Nanobody side-chain swaps against an Actinomycetota globin

The site on this Actinomycetota globin posed a problem of mixed chemistry. Its largely helical surface placed nonpolar side chains beside acidic and basic ones, so a binder had to cover hydrophobic patches without stranding nearby charges. All structures and binding effects described here were computed, and none was measured.

Target sequence: MKQPSENQESAPGSLHELVGNQWFVDLVERFYQGIESDPLLRPMYPEDLTDSKKWLTLFLQQYWGGQHKYQELRGHPQLRMRHMPFEISSAESIAWMKHMTFAVKQGELPLEIEENVLEYFAKTAEHMINKNETGLIL

Starting nanobody: EVQLVESGGGLVQAGGSLRLFCAASGFKASDSFDAWLRQAPGKRREWVALIIDADRIFYADSVKDRFTISRDNAKNTVSLQMNSLKPEDTAIYFCARYNDNGLSLWGQGTQVTVSS

The predicted pose of the binder on its target:
């Protein structure tokens, strides 16, 4: 007697498999639109944001299971935000998280997936404060 | 003038509970991100609870399952229920608010002291 066939549809093994490369490009664009209009955060970034967007996009694509283009072009990624070389306060961390939350919520993820992504970014924002309190980012 | 005022701190024995309140004046709580942060003597300020939207709440690992952040939009207040308090929770607690104008505000803080 044969077992019943498995009815489960395979879920993606990673966020990258679920959403593809373009989703991260669009996420990073929305995030930086928030940065551009934020008087607290804007001074912390270079005048030309082109490279900042490029490297963050490649980093997130790799982190969430995509191709290793970031690592191939820049070496092994770090957990800290590589293109944010200045000190960050608790106020700046909260502002950062607000803009990232807005960008993620516009990405139309399933709610459970969205919560996991936001939790990752919340921990990232928390770690930026801790680094700021322990010294310079150079 | 926009202000945030924290209250509800005090001295409590380990294992006890406190409820902190943050009252805002000058702008509405709706559509705002709210946070509770703390700073222990000689330590850096850290966030402990973040309410991002109507139903998205995050806690620092050190307080998860012990602290509960909530918002009362009618009263324009944010609260932090703190249960199972430990001496390590001793700190000045601040609330912060960030809204569509990009403004992040800090109150003066309220002292919480947890004795053994």
């Amino acid at each position: 007697m044969k077992q019943p066939s498995e009815n489960q549809e395979s879920a993606p093994g990673s966020l990258h498999e679920l959403v593809g490369n373009q989703w991260f490009v669009d996420l990073v664009e929305r995030f930086y639109q928030g940065i551009e209009s934020d008087p607290l955060l804007r001074p912390m970034y270079p005048e030309d944001l082109t490279d900042s967007k490029k490297w963050l996009t490649l980093f997130l694509q790799q982190y969430w299971g995509g191709q290793h283009k970031y690592q191939e072009l820049r070496g092994h990624p770090q957990l800290r935000m590589r293109h944010m070389p200045f000190e960050i306060s608790s106020a700046e961390s909260i502002a950062w998280m607000k803009h990232m939350t807005f960008a993620v919520k516009q990405g139309e993820l399933p709610l459970e997936i969205e919560e996991n992504v936001l939790e990752y970014f919340a921990k990232t924002a928390e770690h930026m404060i801790n680094k700021n309190e322990t010294g310079l980012i150079l | 003038e926009v202000q945030l005022v924290e209250s509800g701190g005090g001295l409590v024995q380990a294992g006890g509970s406190l409820r902190l309140f943050c009252a805002a004046s000058g702008f509405k709580a709706s559509d705002s991100f709210d946070a509770w942060l703390r700073q222990a003597p000689g330590k850096r300020r850290e966030w402990v609870a973040l309410i991002i939207d109507a139903d998205r709440i995050f806690y620092a690992d050190s307080v998860k399952d012990r602290f509960t952040i909530s918002r009362d939009n009618a009263k324009n207040t944010v609260s932090l229920q703190m249960n199972s308090l430990k001496p390590e929770d001793t700190a000045i607690y601040f609330c912060a608010r960030y809204n569509d104008n990009g403004l992040s505000l800090w109150g003066q803080g309220t002292q919480v002291t947890v004795s053994s």

Numbering runs sequentially along each chain, without an antibody scheme. Every swap was made in the nanobody, on the baseline, meaning the best design up to that point. The first baseline was the starting sequence, for which no reliable binding geometry emerged.

Variant 1. R to W at position 56 and F to I at position 58 (CDR2), with Y to Q at position 98 (CDR3), gave a predicted loss. Neither design docked convincingly, so contacts could not explain the difference. The baseline stood.

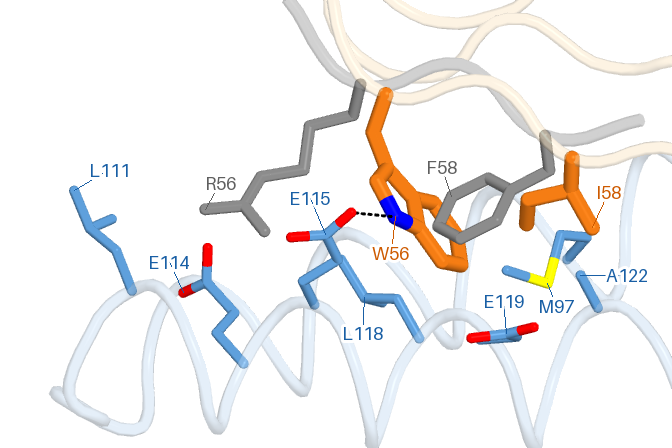
R to W at 56 and F to I at 58 near target M97, E114 and L118, with old side chains gray, new ones orange and target residues blue. Only one of the repeated predictions is pictured each time, with dashes for its possible hydrogen bonds; the discussion ignores those that don't recur across predictions.

Variant 2. F to A at position 58, Y to K at position 98 and D to G at position 100 were together predicted to be damaging. Two aromatic rings and an acid were removed, but placement remained too uncertain to identify a cause. The swaps were dropped.

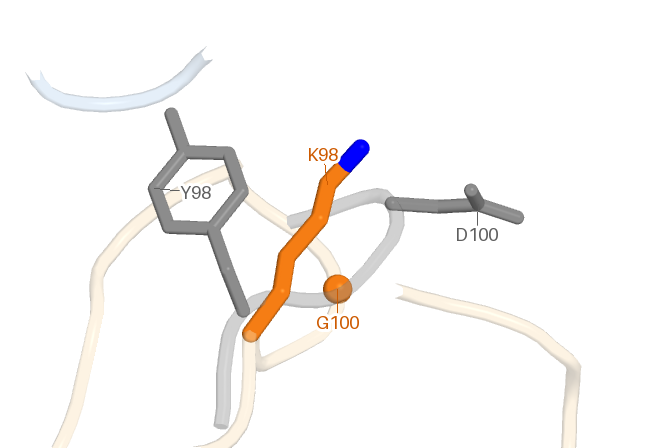
Y to K at 98 and D to G at 100, with the old binder overlaid on the new pose and no target residue close enough to draw.

Variant 3. S to I at position 30 (CDR1) and G to N at position 102 (CDR3) were predicted to be tolerated, with little change. The added hydrophobic and amide side chains left the interface unresolved, and the starting sequence remained the baseline.

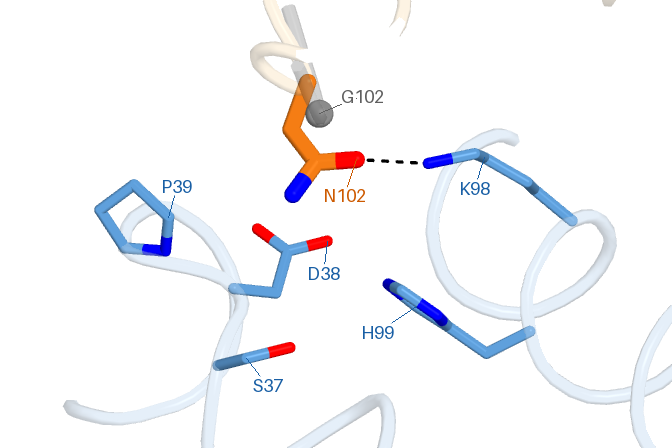
G to N at 102 near target S37, D38 and P39.

Variant 4. I to S at position 52, G to N at position 102 and S to F at position 104 gave a predicted gain. A credible complex now formed. Binder N102 hydrogen-bonded to the target's S37 backbone and lay against its D38, F104 covered the nonpolar target residues A91 and I94, and S52 made no consistent contact. N102 had not sufficed in variant 3, so the gain may have depended on the combination. This became the baseline.

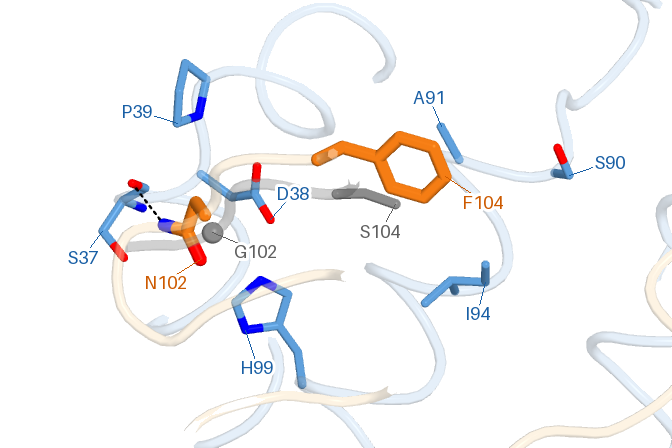
G to N at 102 and S to F at 104 near target S37, D38, A91 and I94.

Variant 5. With Y to F at position 98 and D to T at position 100, the nanobody was much less likely to bind, by the model. Binder Y98 had hydrogen-bonded to target D38 and rested on I94, A95 and K98, while binder D100 had formed a salt bridge with that lysine. The swaps removed the phenolic hydroxyl and the charge together, and the defined pose disappeared. Neither was kept.

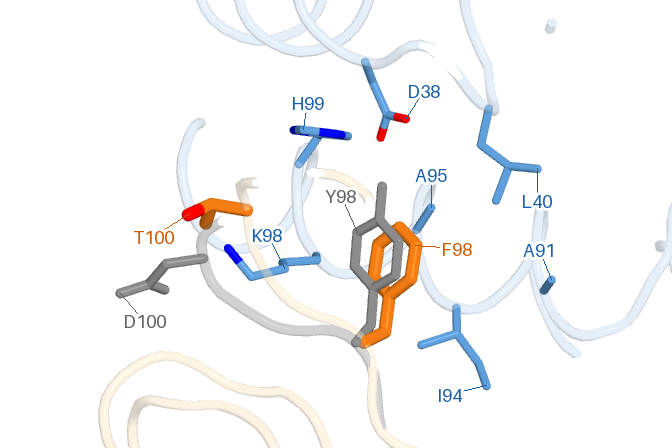
Y to F at 98 and D to T at 100, overlaid on the earlier pose near target D38, I94 and K98.

Variant 6. R to T at position 56, D to P at position 100 and F to W at position 104 produced a predicted loss. Binder R56 had paired with target E114 and contacted L118. Its charge went along with that of D100, while proline constrained CDR3 and a larger ring replaced F104. With no trustworthy pose, these effects could not be separated, and the baseline stood.

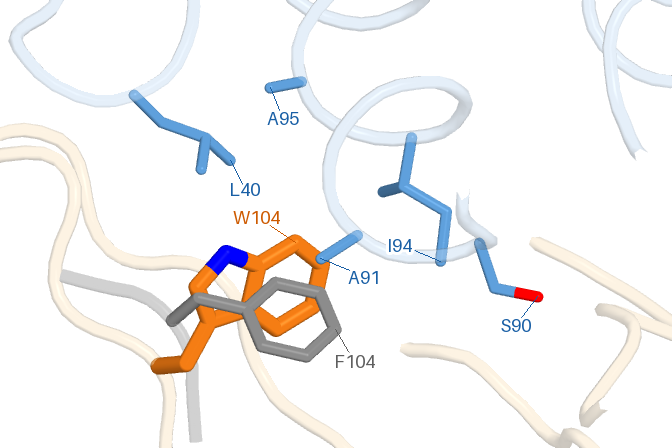
F to W at 104 near target L40, A91 and I94.

Variant 7. D to W at position 53 and D to W at position 100 were predicted to be severely damaging. Binder D53 had only grazed target K105, whereas D100 had paired with target K98. Bulky neutral rings may have suited these basic surroundings less well than the acids did. Docking became unreliable, and both swaps were discarded.

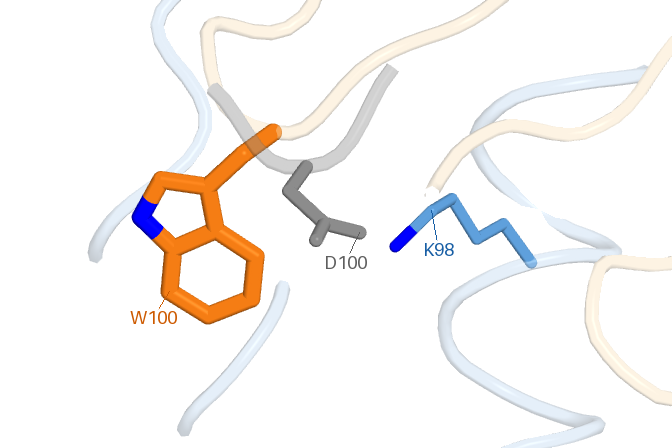
D to W at 100, overlaid on the earlier pose beside target K98.

Variant 8. F to R at position 33 (CDR1) and L to Q at position 50 (CDR2) caused a large predicted loss. Binder F33 had lain against target K98 and T101, and L50 against M97. The polar replacements probably covered this helix poorly, and the arginine may have been repelled by the lysine. No dependable complex remained, and the baseline was unchanged.

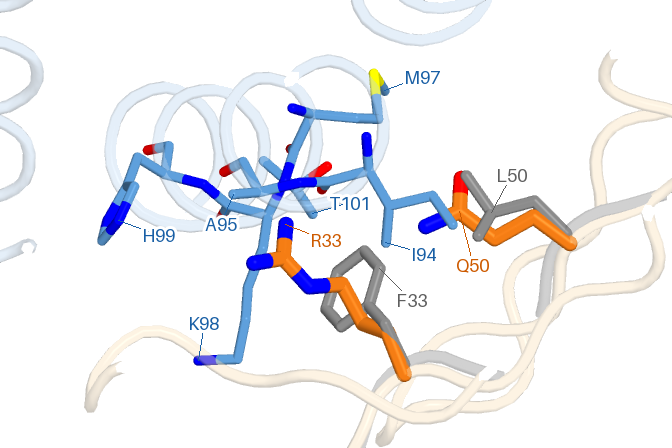
F to R at 33 and L to Q at 50, overlaid on the earlier pose near target M97, K98 and T101.

Variant 9. The nanobody carrying F to M at position 58 and D to K at position 100 was expected to be a far weaker binder. Binder F58 had spanned target M97, L118 and A122. Methionine kept the hydrophobicity without the flat ring, while the charge reversal would have set a lysine against target K98. Either could have unsettled the pose, and neither was retained.

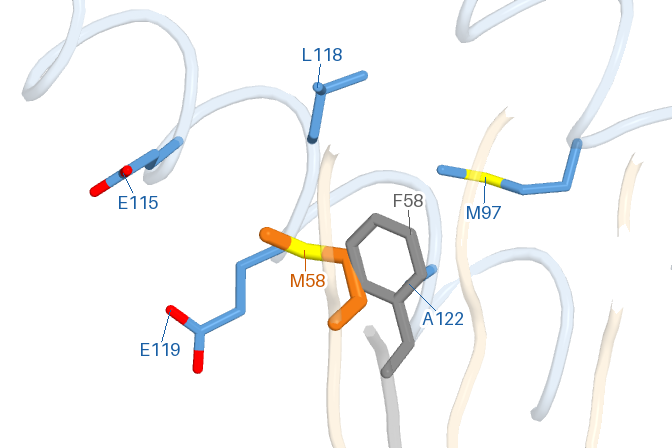
F to M at 58 near target M97, L118 and A122.

Variant 10. L to V at position 50, D to N at position 100 and F to W at position 104 gave a large predicted loss. Each looked conservative, but valine shortened the reach toward target M97, asparagine could not form the salt bridge to target K98, and tryptophan added bulk over A91 and I94. The binding mode became uncertain, and the set was rejected.

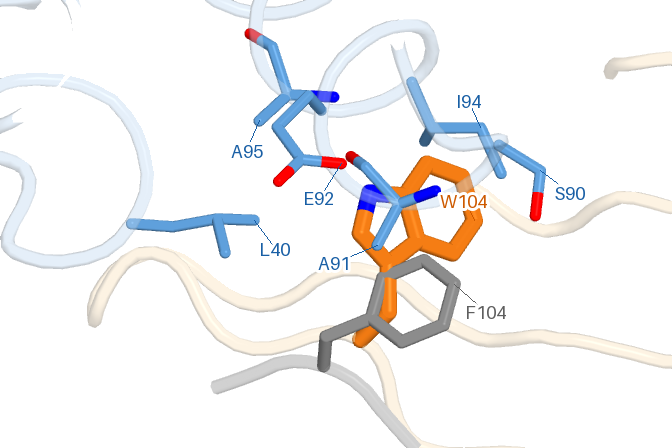
F to W at 104, overlaid on the earlier pose near target A91, I94 and A95.

Variant 11. F to E at position 33 and Y to K at position 98 were predicted to be highly damaging. Both rings had contacted target K98, whose long carbon chain offers a nonpolar surface. Although the new charges might have paired with target K98 and D38, no credible pose formed, suggesting that they could not replace the packing. The baseline stood.

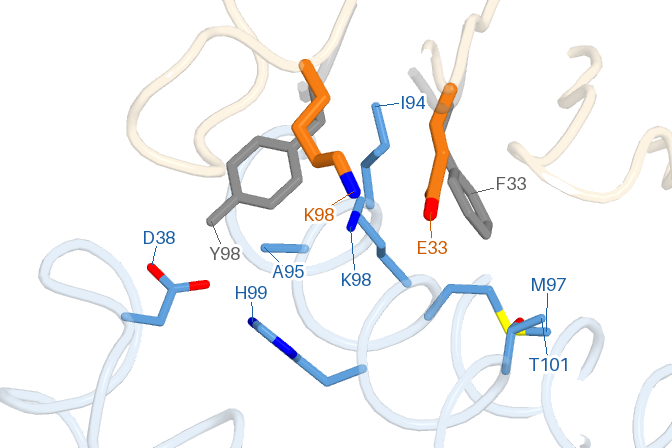
F to E at 33 and Y to K at 98, overlaid on the earlier pose near target D38, K98 and T101.

Variant 12. R to K at position 56 and Y to F at position 98 made binding much less likely, by the model. Lysine preserved the charge that had faced target E114, and phenylalanine preserved the ring but not the hydrogen bond to target D38. As in variant 5, a ring lacking its hydroxyl may have been a poor neighbor for that acid, though it was not tested alone. The pose was lost and the pair dropped.

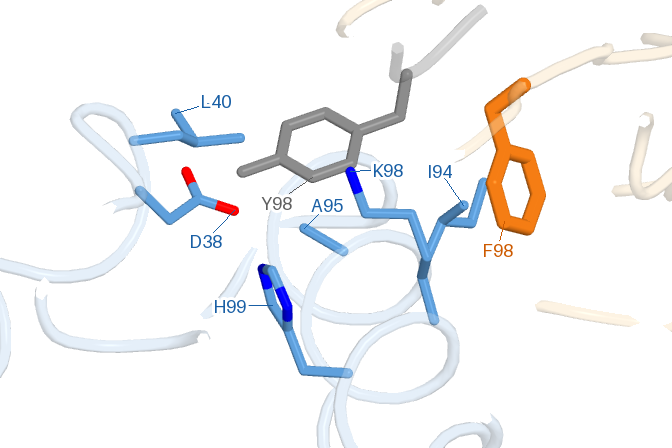
Y to F at 98 near target D38, I94 and K98.

Variant 13. F to G at position 33, Y to D at position 59 and A to H at position 96 led to a large predicted loss. Glycine removed the side chain covering target K98 and T101. Binder Y59 and A96 had only brushed target E126 and I94, but their replacements could have brought charge repulsion and crowding, respectively. No stable placement emerged, and none was kept.

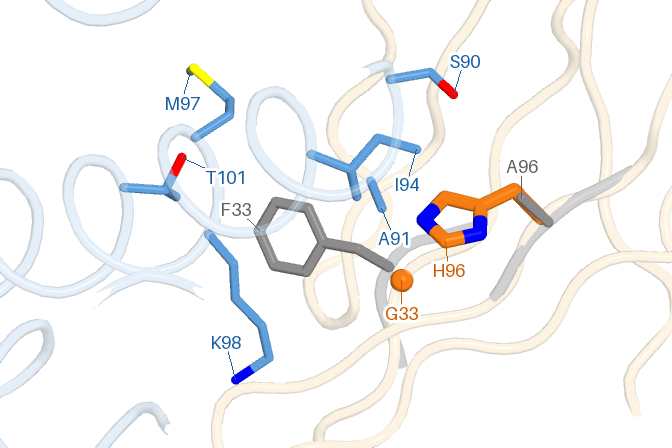
F to G at 33 and A to H at 96, overlaid on the earlier pose near target I94, K98 and T101.

Variant 14. A to Y at position 54, Y to M at position 59 and F to S at position 104 were predicted to be tolerated. Binder Y54 settled against target T101 and K105, where alanine had scarcely reached, and the binder's D31 gained a backbone hydrogen bond with target K98. M59 and S104 made no lasting contacts, R56 left target E114 and L118, and N102 lost its bond to target S37. The changes apparently balanced, and the baseline was retained.

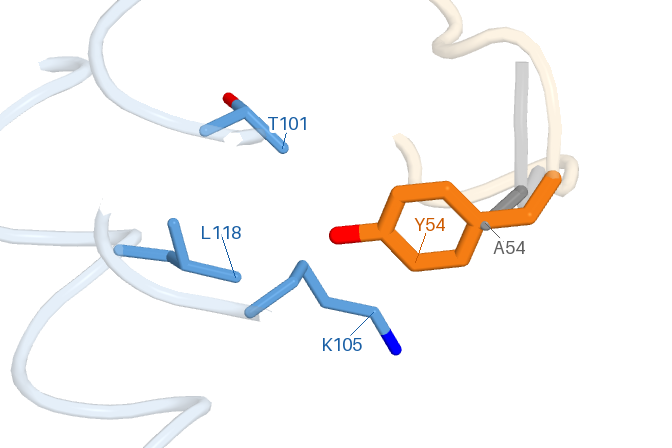
A to Y at 54 near target T101, K105 and L118.

Variant 15. F to L at position 58 and N to D at position 99 were expected to yield a much weaker binder. Binder N99 had made only marginal contact with target K98, and an acid there did not preserve the pose. Leucine may have covered target M97, L118 and A122 less fully than the ring had. Both swaps were discarded.

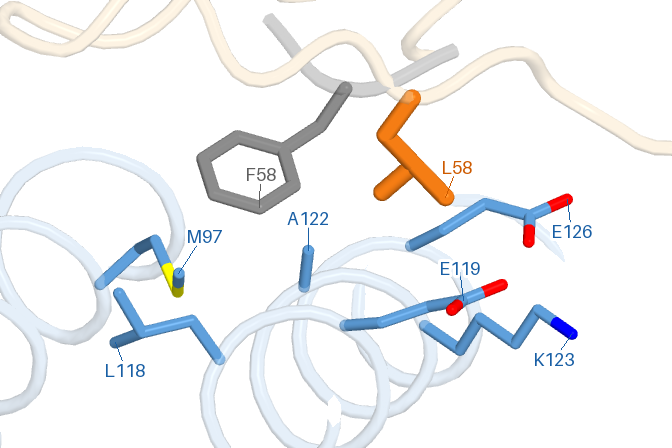
F to L at 58 near target M97, L118 and A122.

Variant 16. R to T at position 56 and I to K at position 57 were predicted to be advantageous. Position 56 exchanged its contacts with target E114 and L118 for a hydrogen bond to target K105, while position 57 stayed out of steady contact. Binder F33 gained target M97, framework R45 made a backbone hydrogen bond with target S90, and framework W47 bonded to target S93, although Y98 left target I94. The nanobody seemed to have reseated slightly. T56 had also featured in the loss of variant 6, so its company evidently mattered. This became the baseline.

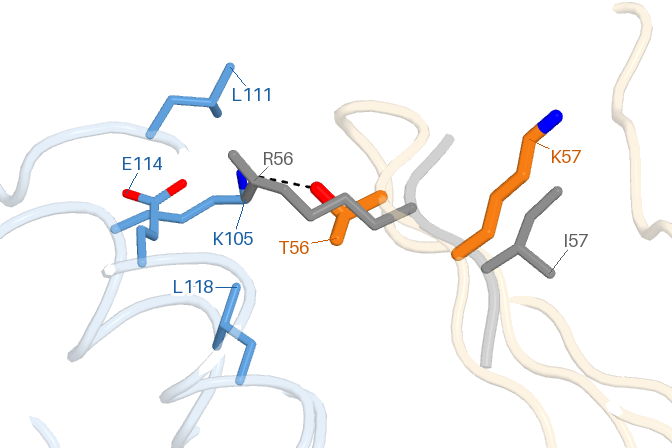
R to T at 56 and I to K at 57 near target K105, E114 and L118.

Variant 17. Y to G at position 98, D to E at position 100 and N to Q at position 102 gave a large predicted loss. Glycine removed the side chain that had met target D38, A95 and K98. The other swaps each added a methylene, possibly misaligning the salt bridge to target K98 and the bond to the S37 backbone. The complex was no longer well defined, and the baseline stood.

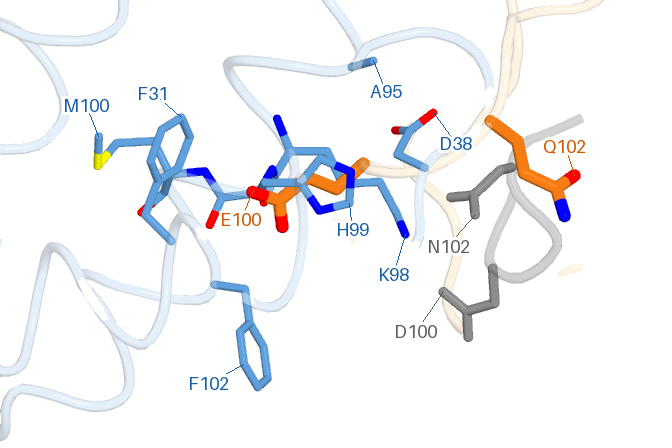
D to E at 100 and N to Q at 102, overlaid on the earlier pose near target D38, K98 and H99.

Variant 18. Y to V at position 98 and L to E at position 103 produced a large predicted gain. Binder V98 gave up target D38 and A95 but stayed against K98, and position 103 had no steady contact before or after. Binder F33 and W47 both gained target I94. N102 left target P39 and hydrogen-bonded to target K98, whose salt bridge with D100 disappeared. The compact valine may have allowed closer seating, though E103 could also have contributed. Both swaps were kept.

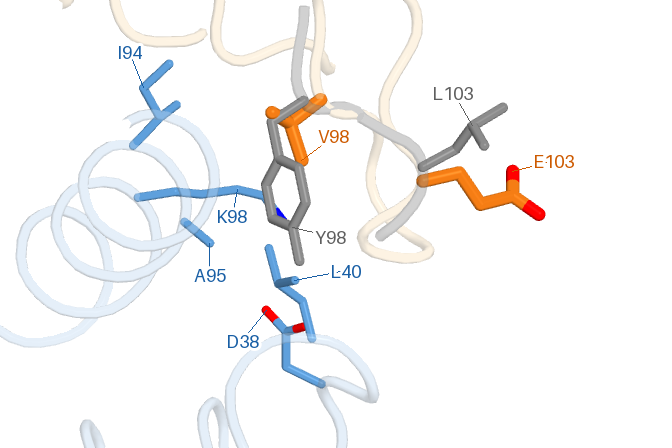
Y to V at 98 and L to E at 103 near target D38, I94 and K98.

The best design was variant 18, which also carried the swaps of variants 4 and 16. It had a confidently modelled interface and was far more likely to bind than the start, by the model.

Final nanobody: EVQLVESGGGLVQAGGSLRLFCAASGFKASDSFDAWLRQAPGKRREWVALISDADTKFYADSVKDRFTISRDNAKNTVSLQMNSLKPEDTAIYFCARVNDNNEFLWGQGTQVTVSS

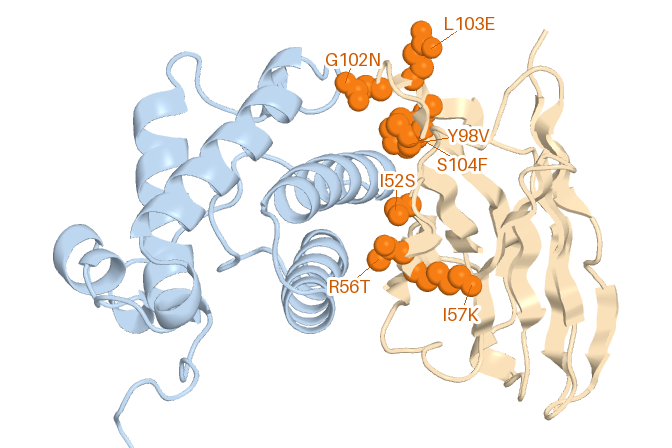
The final complex, with the target pale blue, the binder pale orange and side chains that differ from the start as orange spheres.

The predictions favored a nonpolar center. Binder F33, A35, L37, W47, L50 and F104 surrounded target I94, while F33, L50 and F58 covered target M97, with F58 extending to L118 and A122. Target K98 was best met by nonpolar packing from F33 and V98 and hydrogen bonds involving N99 and N102. Small polar side chains suited the edges, with T56 bonding to target K105 and N102 to the target's S37 backbone. The framework added salt bridges from R44, D61 and K64 to target E87, K123 and E119, respectively, although D61 and K64 also lay near like charges.

The predictions disfavored variants that replaced binder F33, L50 or F58, or that put W at 104 or F, K, Q or G at 98. Every variant replacing D100 also fared worse, although its salt bridge proved dispensable in the final model. Because all swaps were made in groups, these preferences remained inferences about combinations.